The starting design was an antibody Fv for which no reliable binding position emerged on its target, the chaperone NapD from Denitratisoma. All structures and binding outcomes described here came from computational prediction, and none was measured in an experiment.

Target sequence: MDLVNRSAAFPVIPERQTVNLLSAILLAHPSGLESLRTALMALPGVEVHAASPQGKLIITLETTDDAETMSMFEAIGKMDEVLSATMVYHQTESDPDKEFSYETDAA

Starting design: VH: QVQLVQSGAEVKKPGASVKVSCKASGYTFTDSVIHWVRQAPGQGLEWMGWIAPKIDLTNFAQIFQGRVTLTRDTSISTAYMDLNRLKSDDTAVYYCARRFASYDGGGYRLDEVWGAGTTVTVSS VL: DIQMTQSPSSLSASVGDRVTITCQASQDISSKLNWYQQQPGKAPKLLIYDASSLQTGVPSRFSGSGSGTDFTFTISSLQPEDIGTYYCQQHKRLYTFGGGTKLEIK

Structure prediction before any mutation:
């Protein structure tokens, strides 16, 4: 017996989609890398795209507004494990090698 | 074992405030995020907000903006949820939950542990 | 906030039945959707994270699928201990729970 409801779904009123995306490169002590990845992965809206053994991480922050995004970026930059945080804006295209979907350390 | 122990039940009058505590044990308190979720009698789950204890960063559901405050004391591994200007429809069980994300070389993992809940009753 | 529409709101099924629950997001949430089980009188329990990843210790009869706005949770063969209310939750931007699906065993 298939219990999937066959009733028409109620209309969902679309919300206006707000996208606020920040890309950043973090440098961290190699000894603090796993602790930093754990802390970053716990933060809602944060994605870790790459992390090298040398302590270079590529992350994105996606939130609903600029103030929240900047507050989060500033807080991340203050973590003990983070040596530097560099904001990178690429609103149109990523690195061409990245567009070919290779999963490599971002050296 | 990871455990979240919440403070006891509260009875409040409309207009008052309540502070619920969530004491963590069995893990490094600053390595994860604490979420607060409530559930009114016979109703569904309603997310309230989260706090990242390591950096004292918070965020809230829109309907709680200005009424809820999330704090923590890292020296005693405890998170707090304050809700002010209480109304009768704030009567609910309030849960804290620890969300922990890790990568162990073999893949991504997510783990959650929930407190047993704190009943808050708001009545005249 | 991203709204989550969960259906059905309740259902009743027999042991051994295939059970399907759906969630629809008001906007694209990629695969950032979790499924929870809440048994009567207990705190919620995470079953599936990020649409299809099974939490450790969760029986393989539970599964999830979908991406974008449409998500499906399935119990392949219902067991007596699966009674409870099931919730989806998006975590793409903040957090939002669906309205829940109360599952009863005939």
């Amino acid at each position: 017996m298939d219990l999937v409801n066959r009733s028409a779904a109620f209309p969902v009123i679309p919300e206006r989609q707000t996208v606020n995306l920040l890309s950043a490169i973090l440098l961290a002590h190699p000894s603090g890398l796993e602790s930093l990845r754990t802390a970053l992965m716990a933060l809602p809206g944060v994605e870790v795209h790459a992390a090298s053994p040398q302590g270079k991480l590529i992350i994105t922050l996606e939130t609903t507004d600029d103030a929240e995004t900047m507050s989060m970026f500033e807080a991340i930059g203050k973590m003990d494990e983070v040596l530097s945080a560099t904001m990178v804006y690429h609103q149109t295209e990523s690195d061409p090698d990245k567009e070919f979907s290779y999963e490599t350390d971002a050296a | 074992q990871v455990q979240l122990v919440q403070s006891g039940a509260e009875v409040k009058k409309p207009g008052a405030s309540v502070k619920v505590s969530c004491k963590a044990s069995g893990y490094t308190f600053t390595d994860s995020v604490i979420h607060w979720v409530r559930q009114a009698p016979g109703q569904g789950l309603e997310w309230m907000g989260w706090i990242a204890p390591k950096i004292d960063l918070t965020n809230f559901a829109q309907i709680f903006q200005g009424r809820v405050t999330l704090t923590r004391d890292t020296s005693i591994s405890t998170a707090y949820m304050d809700l002010n200007r209480l109304k009768s429809d704030d009567t609910a069980v309030y849960y804290c939950a620890r969300r922990f994300a890790s990568y162990d070389g073999g893949g991504y993992r997510l783990d959650e542990v929930w407190g047993a809940g704190t009943t808050v009753t708001v009545s005249s | 906030d991203i709204q989550m529409t969960q259906s059905p709101s309740s259902l009743s099924a027999s042991v051994g039945d295939r059970v399907t629950i759906t969630c629809q997001a008001s906007q694209d949430i990629s695969s950032k959707l979790n499924w929870y089980q809440q048994q009567p009188g207990k705190a919620p329990k995470l079953l599936i994270y990020d649409a299809s990843s099974l939490q450790t210790g969760v029986p393989s009869r539970f599964s999830g699928s979908g991406s974008g706005t449409d998500f499906t949770f399935t119990i392949s063969s219902l067991q007596p201990e699966d009674i409870g209310t099931y919730y989806c939750q998006q975590h793409k931007r903040l957090y939002t729970f669906g309205g829940g699906t109360k599952l009863e065993i005939k």

Antibody residues are marked HC (heavy chain) or LC (light chain) and numbered sequentially along each chain, while residues without a chain label belong to the target. Each mutant was built on, and compared with, the best design up to that point, called the working design.

With LC R93L, in CDR-L3, the modelled interface improved greatly. The design carrying LC Arg93 had no settled placement, whereas LC Leu93 lay against Gln17, Glu62, Thr63 and Thr64, where a strand and neighbouring loops of the target meet. These residues are polar, but their methylene and methyl groups offer a surface for a nonpolar side chain. Leucine probably fitted this patch more readily than a long, flexible arginine whose charge needs water or a partner. The mutant became the working design.

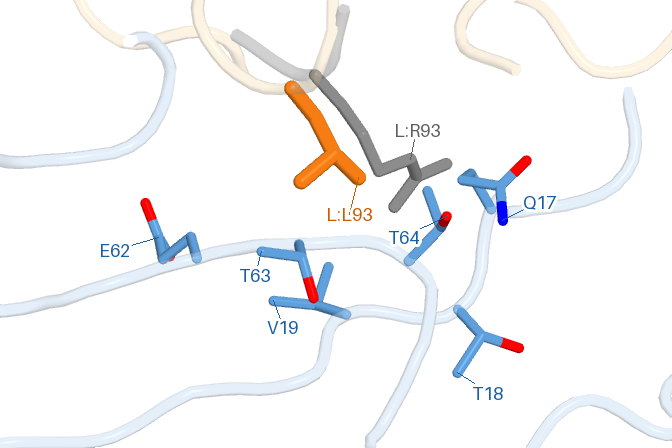
LC R93L beside Gln17, Glu62, Thr63 and Thr64, with the old side chain in gray, the new one in orange and target residues in blue. The close-ups each come from a single predicted structure, whose polar contacts are dashed; a bond that most other predictions lack is treated as absent in the text.

The replacement HC V33A, in CDR-H1, was far inferior by the score. HC Val33 had rested on Ala42 in a target helix, and HC Ala33 only grazed that residue. Because Ala42 has just a methyl group to offer, the binder has to supply the bulk needed to reach it. Removing the two methyl branches of valine probably left a gap, and the valine was retained.

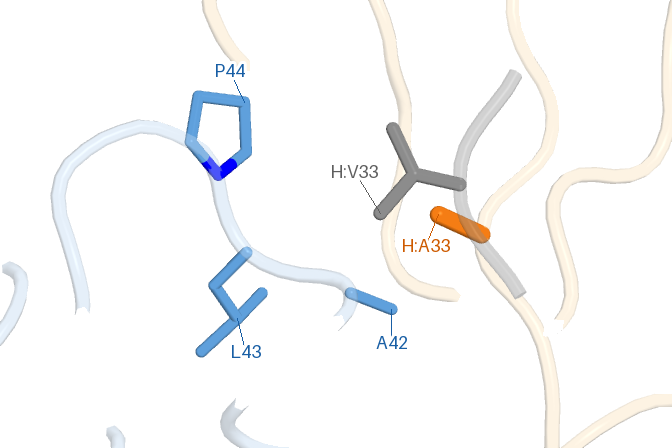
HC V33A with target residues Ala42, Leu43 and Pro44.

Predicted affinity decreased with HC D31F, in the same loop. HC Asp31 had made only marginal contact with Ala42, while the ring of HC Phe31 lay against Ser35 and Thr38, so the mutant fared worse despite making closer contact. The contacts did not explain this, although two small polar residues may have offered too little cover for a large hydrophobic ring. The replacement was not kept.

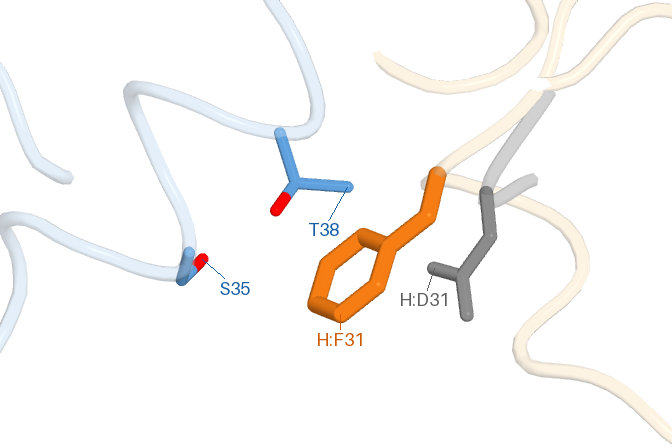
HC D31F with target residues Ser35 and Thr38.

When HC V33L was combined with LC K32R, in CDR-L1, the modelled interface deteriorated sharply. In the working design, HC Val33 sat against Ala42 and LC Lys32 formed a salt bridge with Glu47 on a target strand. The double mutant could no longer be placed on the target with confidence. Both replacements preserved chemical character but enlarged the side chain, so either might have crowded a close fit. Their effects could not be separated, and both were discarded.

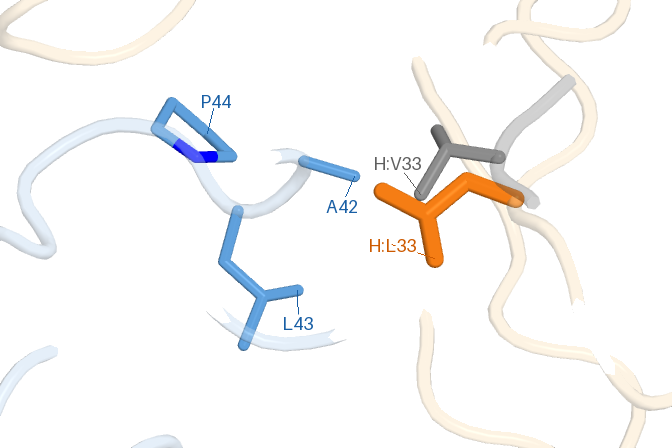
HC V33L with target residues Ala42, Leu43 and Pro44.

For HC L57Y, in CDR-H2, the predicted effect was neutral. HC Leu57 had touched Met72 in a target helix. HC Tyr57 kept that contact, extended to Ser71 and donated a hydrogen bond to the backbone of Glu68. The site evidently had room for a ring, but the extra interactions brought no net benefit, perhaps because the new hydrogen bond merely took the place of one to water. Leucine stayed in the working design.

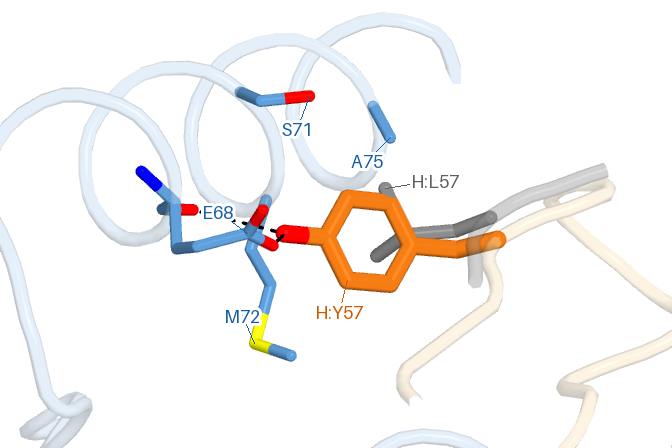
HC L57Y with target residues Glu68, Ser71, Met72 and Ala75.

The mutant LC Y95I, in CDR-L3, was superior by the score. LC Tyr95 had leaned on Pro44 in a target loop, yet LC Ile95 made no persistent contact with the target. New contacts appeared elsewhere, between HC Leu57 and Ala75 and between LC Gln27 and Arg16. The benefit therefore seemed indirect, with removal of the bulky ring possibly letting both chains settle more favorably against the target. This mutant became the working design.

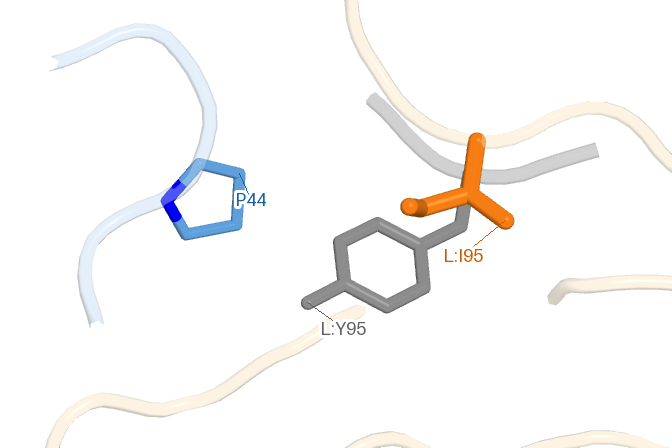
LC Y95I with target residue Pro44.

At the adjacent position, LC L94R increased predicted affinity. LC Leu94 had offered only nonpolar contact with Thr64. LC Arg94 still lay along Thr64, but it also formed a hydrogen bond with that residue and a salt bridge with Glu68 in the nearby helix. Arginine appeared well suited here because its aliphatic stem could stand in for leucine while its charged tip reached an acidic partner. The replacement was carried forward.

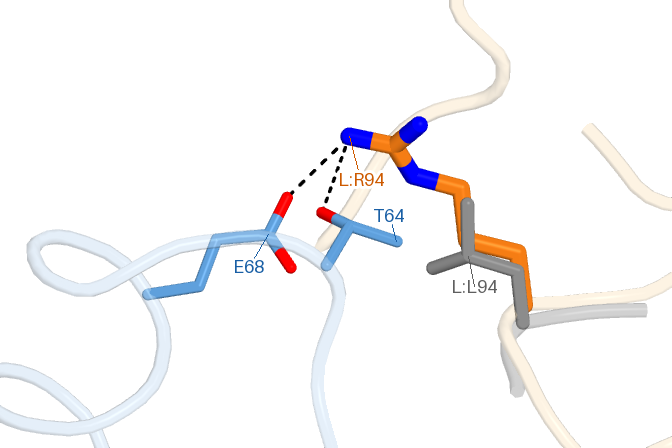
LC L94R with target residues Thr64 and Glu68.

In CDR-H3, HC Y103L left the modelled interface about as good as before. HC Tyr103 and HC Leu103 both lay against Arg37 and Met41, which are one turn apart on a target helix. Neither the aromatic ring nor its hydroxyl therefore seemed necessary, since an aliphatic side chain could cover the same surface. With nothing gained, the working design kept tyrosine.

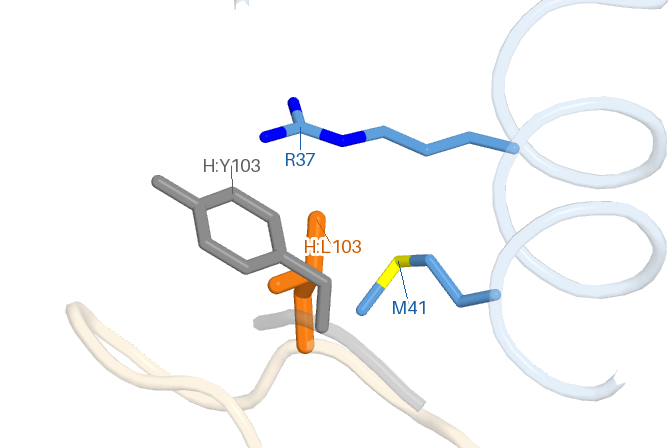
HC Y103L with target residues Arg37 and Met41.

The mutant HC A101L, also in CDR-H3, was comparable to the working design by the score. HC Ala101 already touched Met41, and HC Leu101 touched the same residue without finding another partner. The flexible methionine side chain may have accommodated either size, leaving little for the extra carbons to contribute. The replacement was not adopted.

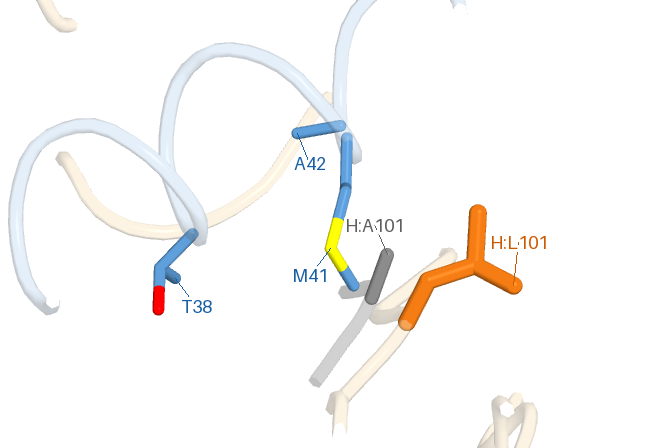
HC A101L with target residues Thr38, Met41 and Ala42.

The predicted effect of HC I55Y, in CDR-H2, was strongly negative. HC Ile55 had nestled against Ala75 and Met79. HC Tyr55 retained Met79 and formed a hydrogen bond with Glu81, but no longer met Ala75. The disturbance spread, as HC Val33 lost contact with Leu43 and HC Lys54 lost contact with both Ala39 and Met79. The ring was probably too large for this hydrophobic site and displaced its neighbours, at a cost that the hydrogen bond could not repay. Isoleucine was retained.

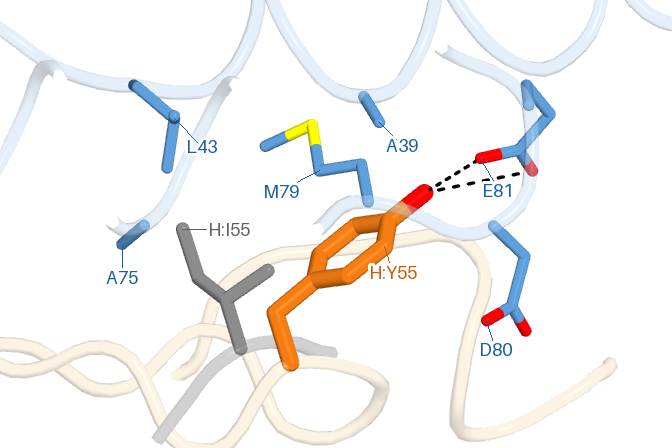
HC I55Y with target residues Ala39, Leu43, Ala75, Met79 and Glu81.

With LC R94Y, predicted affinity decreased steeply. LC Tyr94 touched both Thr64 and Glu68 and formed hydrogen bonds with each, so it engaged the same partners as LC Arg94. What it could not reproduce was the salt bridge with Glu68. As the uncharged leucine had also been inferior to arginine, positive charge appeared to matter here, and the rigidity of the ring may have added to the penalty. The working design kept arginine.

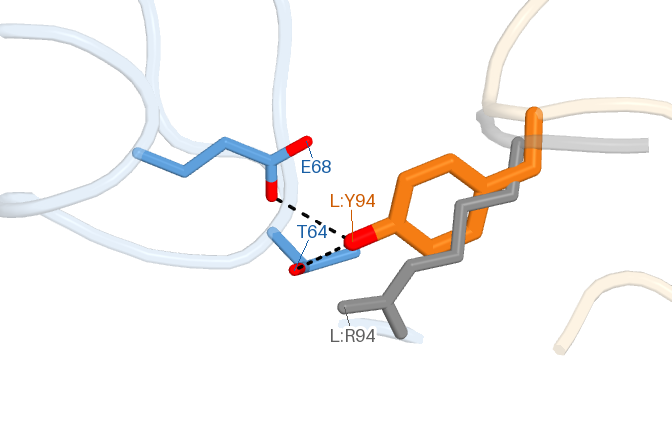
LC R94Y with target residues Thr64 and Glu68.

Together, HC N59Q in CDR-H2 and HC Y108V in CDR-H3 left predicted affinity essentially unchanged. The hydrogen bond from HC Asn59 to Glu68 gave way to simple contact by the longer HC Gln59, while HC Val108 touched Met41 as HC Tyr108 had done. Elsewhere, LC Leu93 gained contact with Val19. Neither that hydrogen bond nor the ring seemed indispensable, although opposing effects of the two replacements could have cancelled. Neither was carried forward.

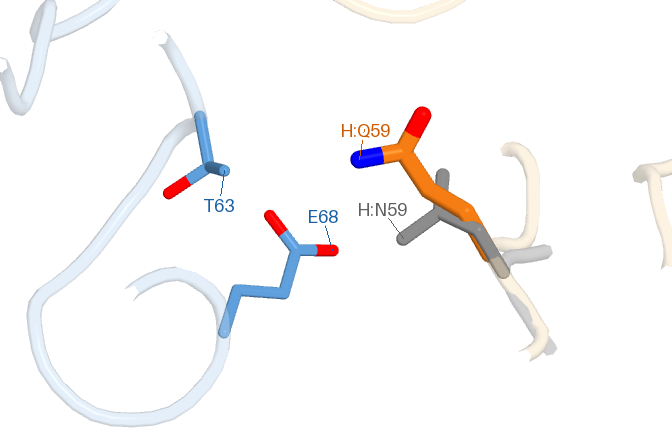
HC N59Q with target residues Thr63 and Glu68.

The replacement HC I55T had no appreciable predicted effect. HC Thr55 preserved the contacts that HC Ile55 made with Ala75 and Met79, and LC Leu93 again picked up Val19. Threonine is smaller and more polar than isoleucine but shares its branching at the beta carbon. Set beside the tyrosine result, this suggested that a compact shape mattered more here than hydrophobicity alone. The working design remained as it was.

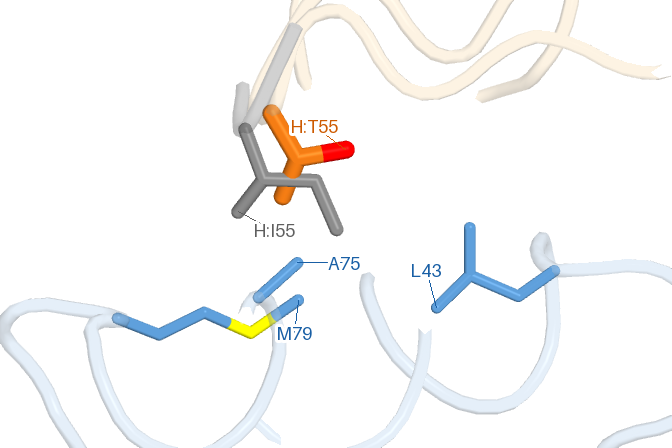
HC I55T with target residues Leu43, Ala75 and Met79.

The pairing of HC Y103E with LC K92R, in CDR-L3, improved the modelled interface. Where HC Tyr103 had simply rested against Arg37, HC Glu103 formed a salt bridge with it and still touched Met41. LC Arg92 maintained the salt bridge that LC Lys92 had made with Glu62 and added close contact with Glu62 and Val19. In addition, HC Asp31 met Thr38 and LC Leu93 met Val19, although the latter contact had also arisen in mutants that were no better. Charge pairing at one site and broader contact at the other were both plausible contributors, but neither replacement was tested alone. Both entered the working design.

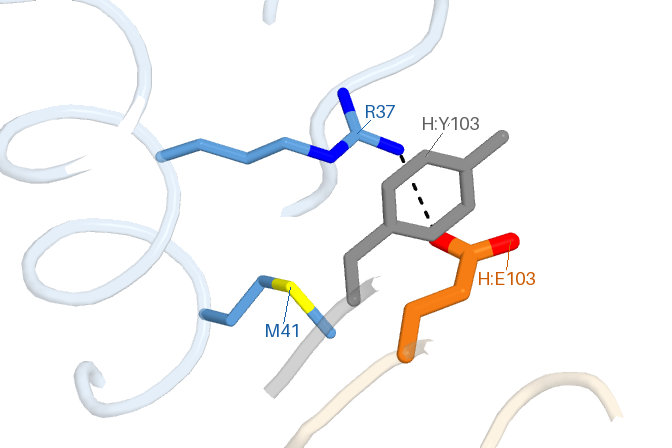
HC Y103E with target residues Arg37 and Met41.

The double mutant carrying HC S32N in CDR-H1 and LC K32Y in CDR-L1 was inferior by the score. HC Asn32, like HC Ser32, only brushed Ala42. LC Tyr32 formed a hydrogen bond with Glu47 in place of the salt bridge made by LC Lys32. Nearby, LC Arg92 lost contact with Val19 and LC Leu93 lost contact with Thr64. These changes pointed to the light chain replacement as the likelier cause, through lost charge and a shifted CDR-L3, but the heavy chain replacement could not be excluded. Neither was kept.

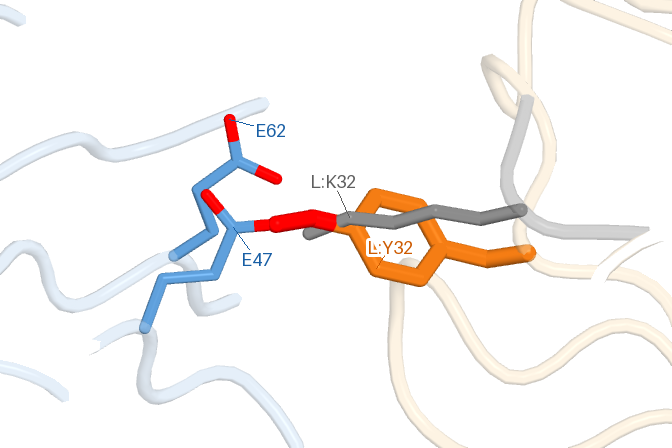
LC K32Y with target residues Glu47 and Glu62.

For HC E103A combined with LC L93G, the predicted effect was negative and large. HC Ala103 still touched Met41 but could not form the salt bridge with Arg37. LC Leu93 had spanned Gln17, Val19, Glu62, Thr63 and Thr64, whereas LC Gly93 retained only a faint contact with Thr64. Gln17 also lost its hydrogen bonds with LC Asp1 and LC Gln27, along with its packing against the latter. This suggested that the leucine helped hold the target loop against the light chain, though the loss could not be apportioned between the replacements. Both were rejected.

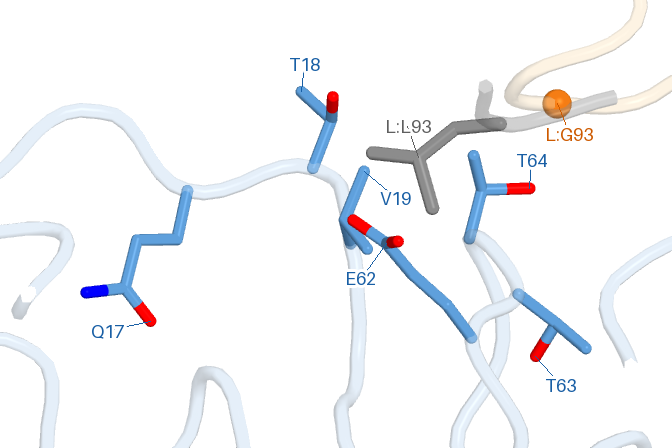
LC L93G with target residues Gln17, Val19, Glu62, Thr63 and Thr64.

The best design overall carried HC Y103E together with LC K92R, R93L, L94R and Y95I. It was far superior to the starting design by the score, and its interface was predicted with confidence.

Final design: VH: QVQLVQSGAEVKKPGASVKVSCKASGYTFTDSVIHWVRQAPGQGLEWMGWIAPKIDLTNFAQIFQGRVTLTRDTSISTAYMDLNRLKSDDTAVYYCARRFASEDGGGYRLDEVWGAGTTVTVSS VL: DIQMTQSPSSLSASVGDRVTITCQASQDISSKLNWYQQQPGKAPKLLIYDASSLQTGVPSRFSGSGSGTDFTFTISSLQPEDIGTYYCQQHRLRITFGGGTKLEIK

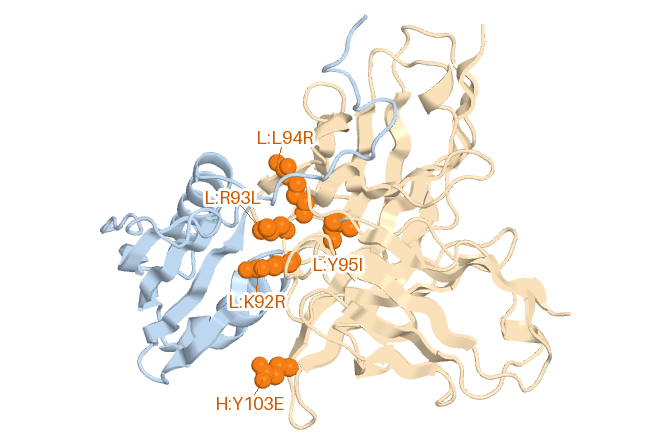
The whole final complex, with the target in pale blue, the binder in pale orange and side chains that differ from the starting design as orange spheres.

Taken together, the predictions favored a binder that fitted compact nonpolar side chains to the target and paired with the charges around them. On the light chain, this meant LC Leu93 against the patch formed by Gln17, Val19 and Glu62 to Thr64, flanked by LC Arg94 facing Glu68 and LC Arg92 facing Glu62. LC Lys32 paired with Glu47, and isoleucine was preferred to tyrosine at LC position 95. The support for LC Arg92 and LC Lys32 came only from double mutants.

On the heavy chain, the predictions favored HC Val33 against Ala42, Leu43 and Pro44, and a compact branched residue, isoleucine or threonine, at HC position 55 against Ala75 and Met79. HC Trp50 against Pro44 and Met72, and HC Lys54 paired with Glu81, also belonged to the interface but were never varied. HC Glu103 complemented Arg37, although its benefit was not isolated, and HC positions 57 and 101 tolerated larger side chains without gain. The changes to avoid were shrinking HC Val33, placing aromatic rings at HC positions 31 and 55 or LC position 94 and, on the evidence of double mutants, removing the LC Leu93 side chain or trading a salt bridge for a neutral hydrogen bond.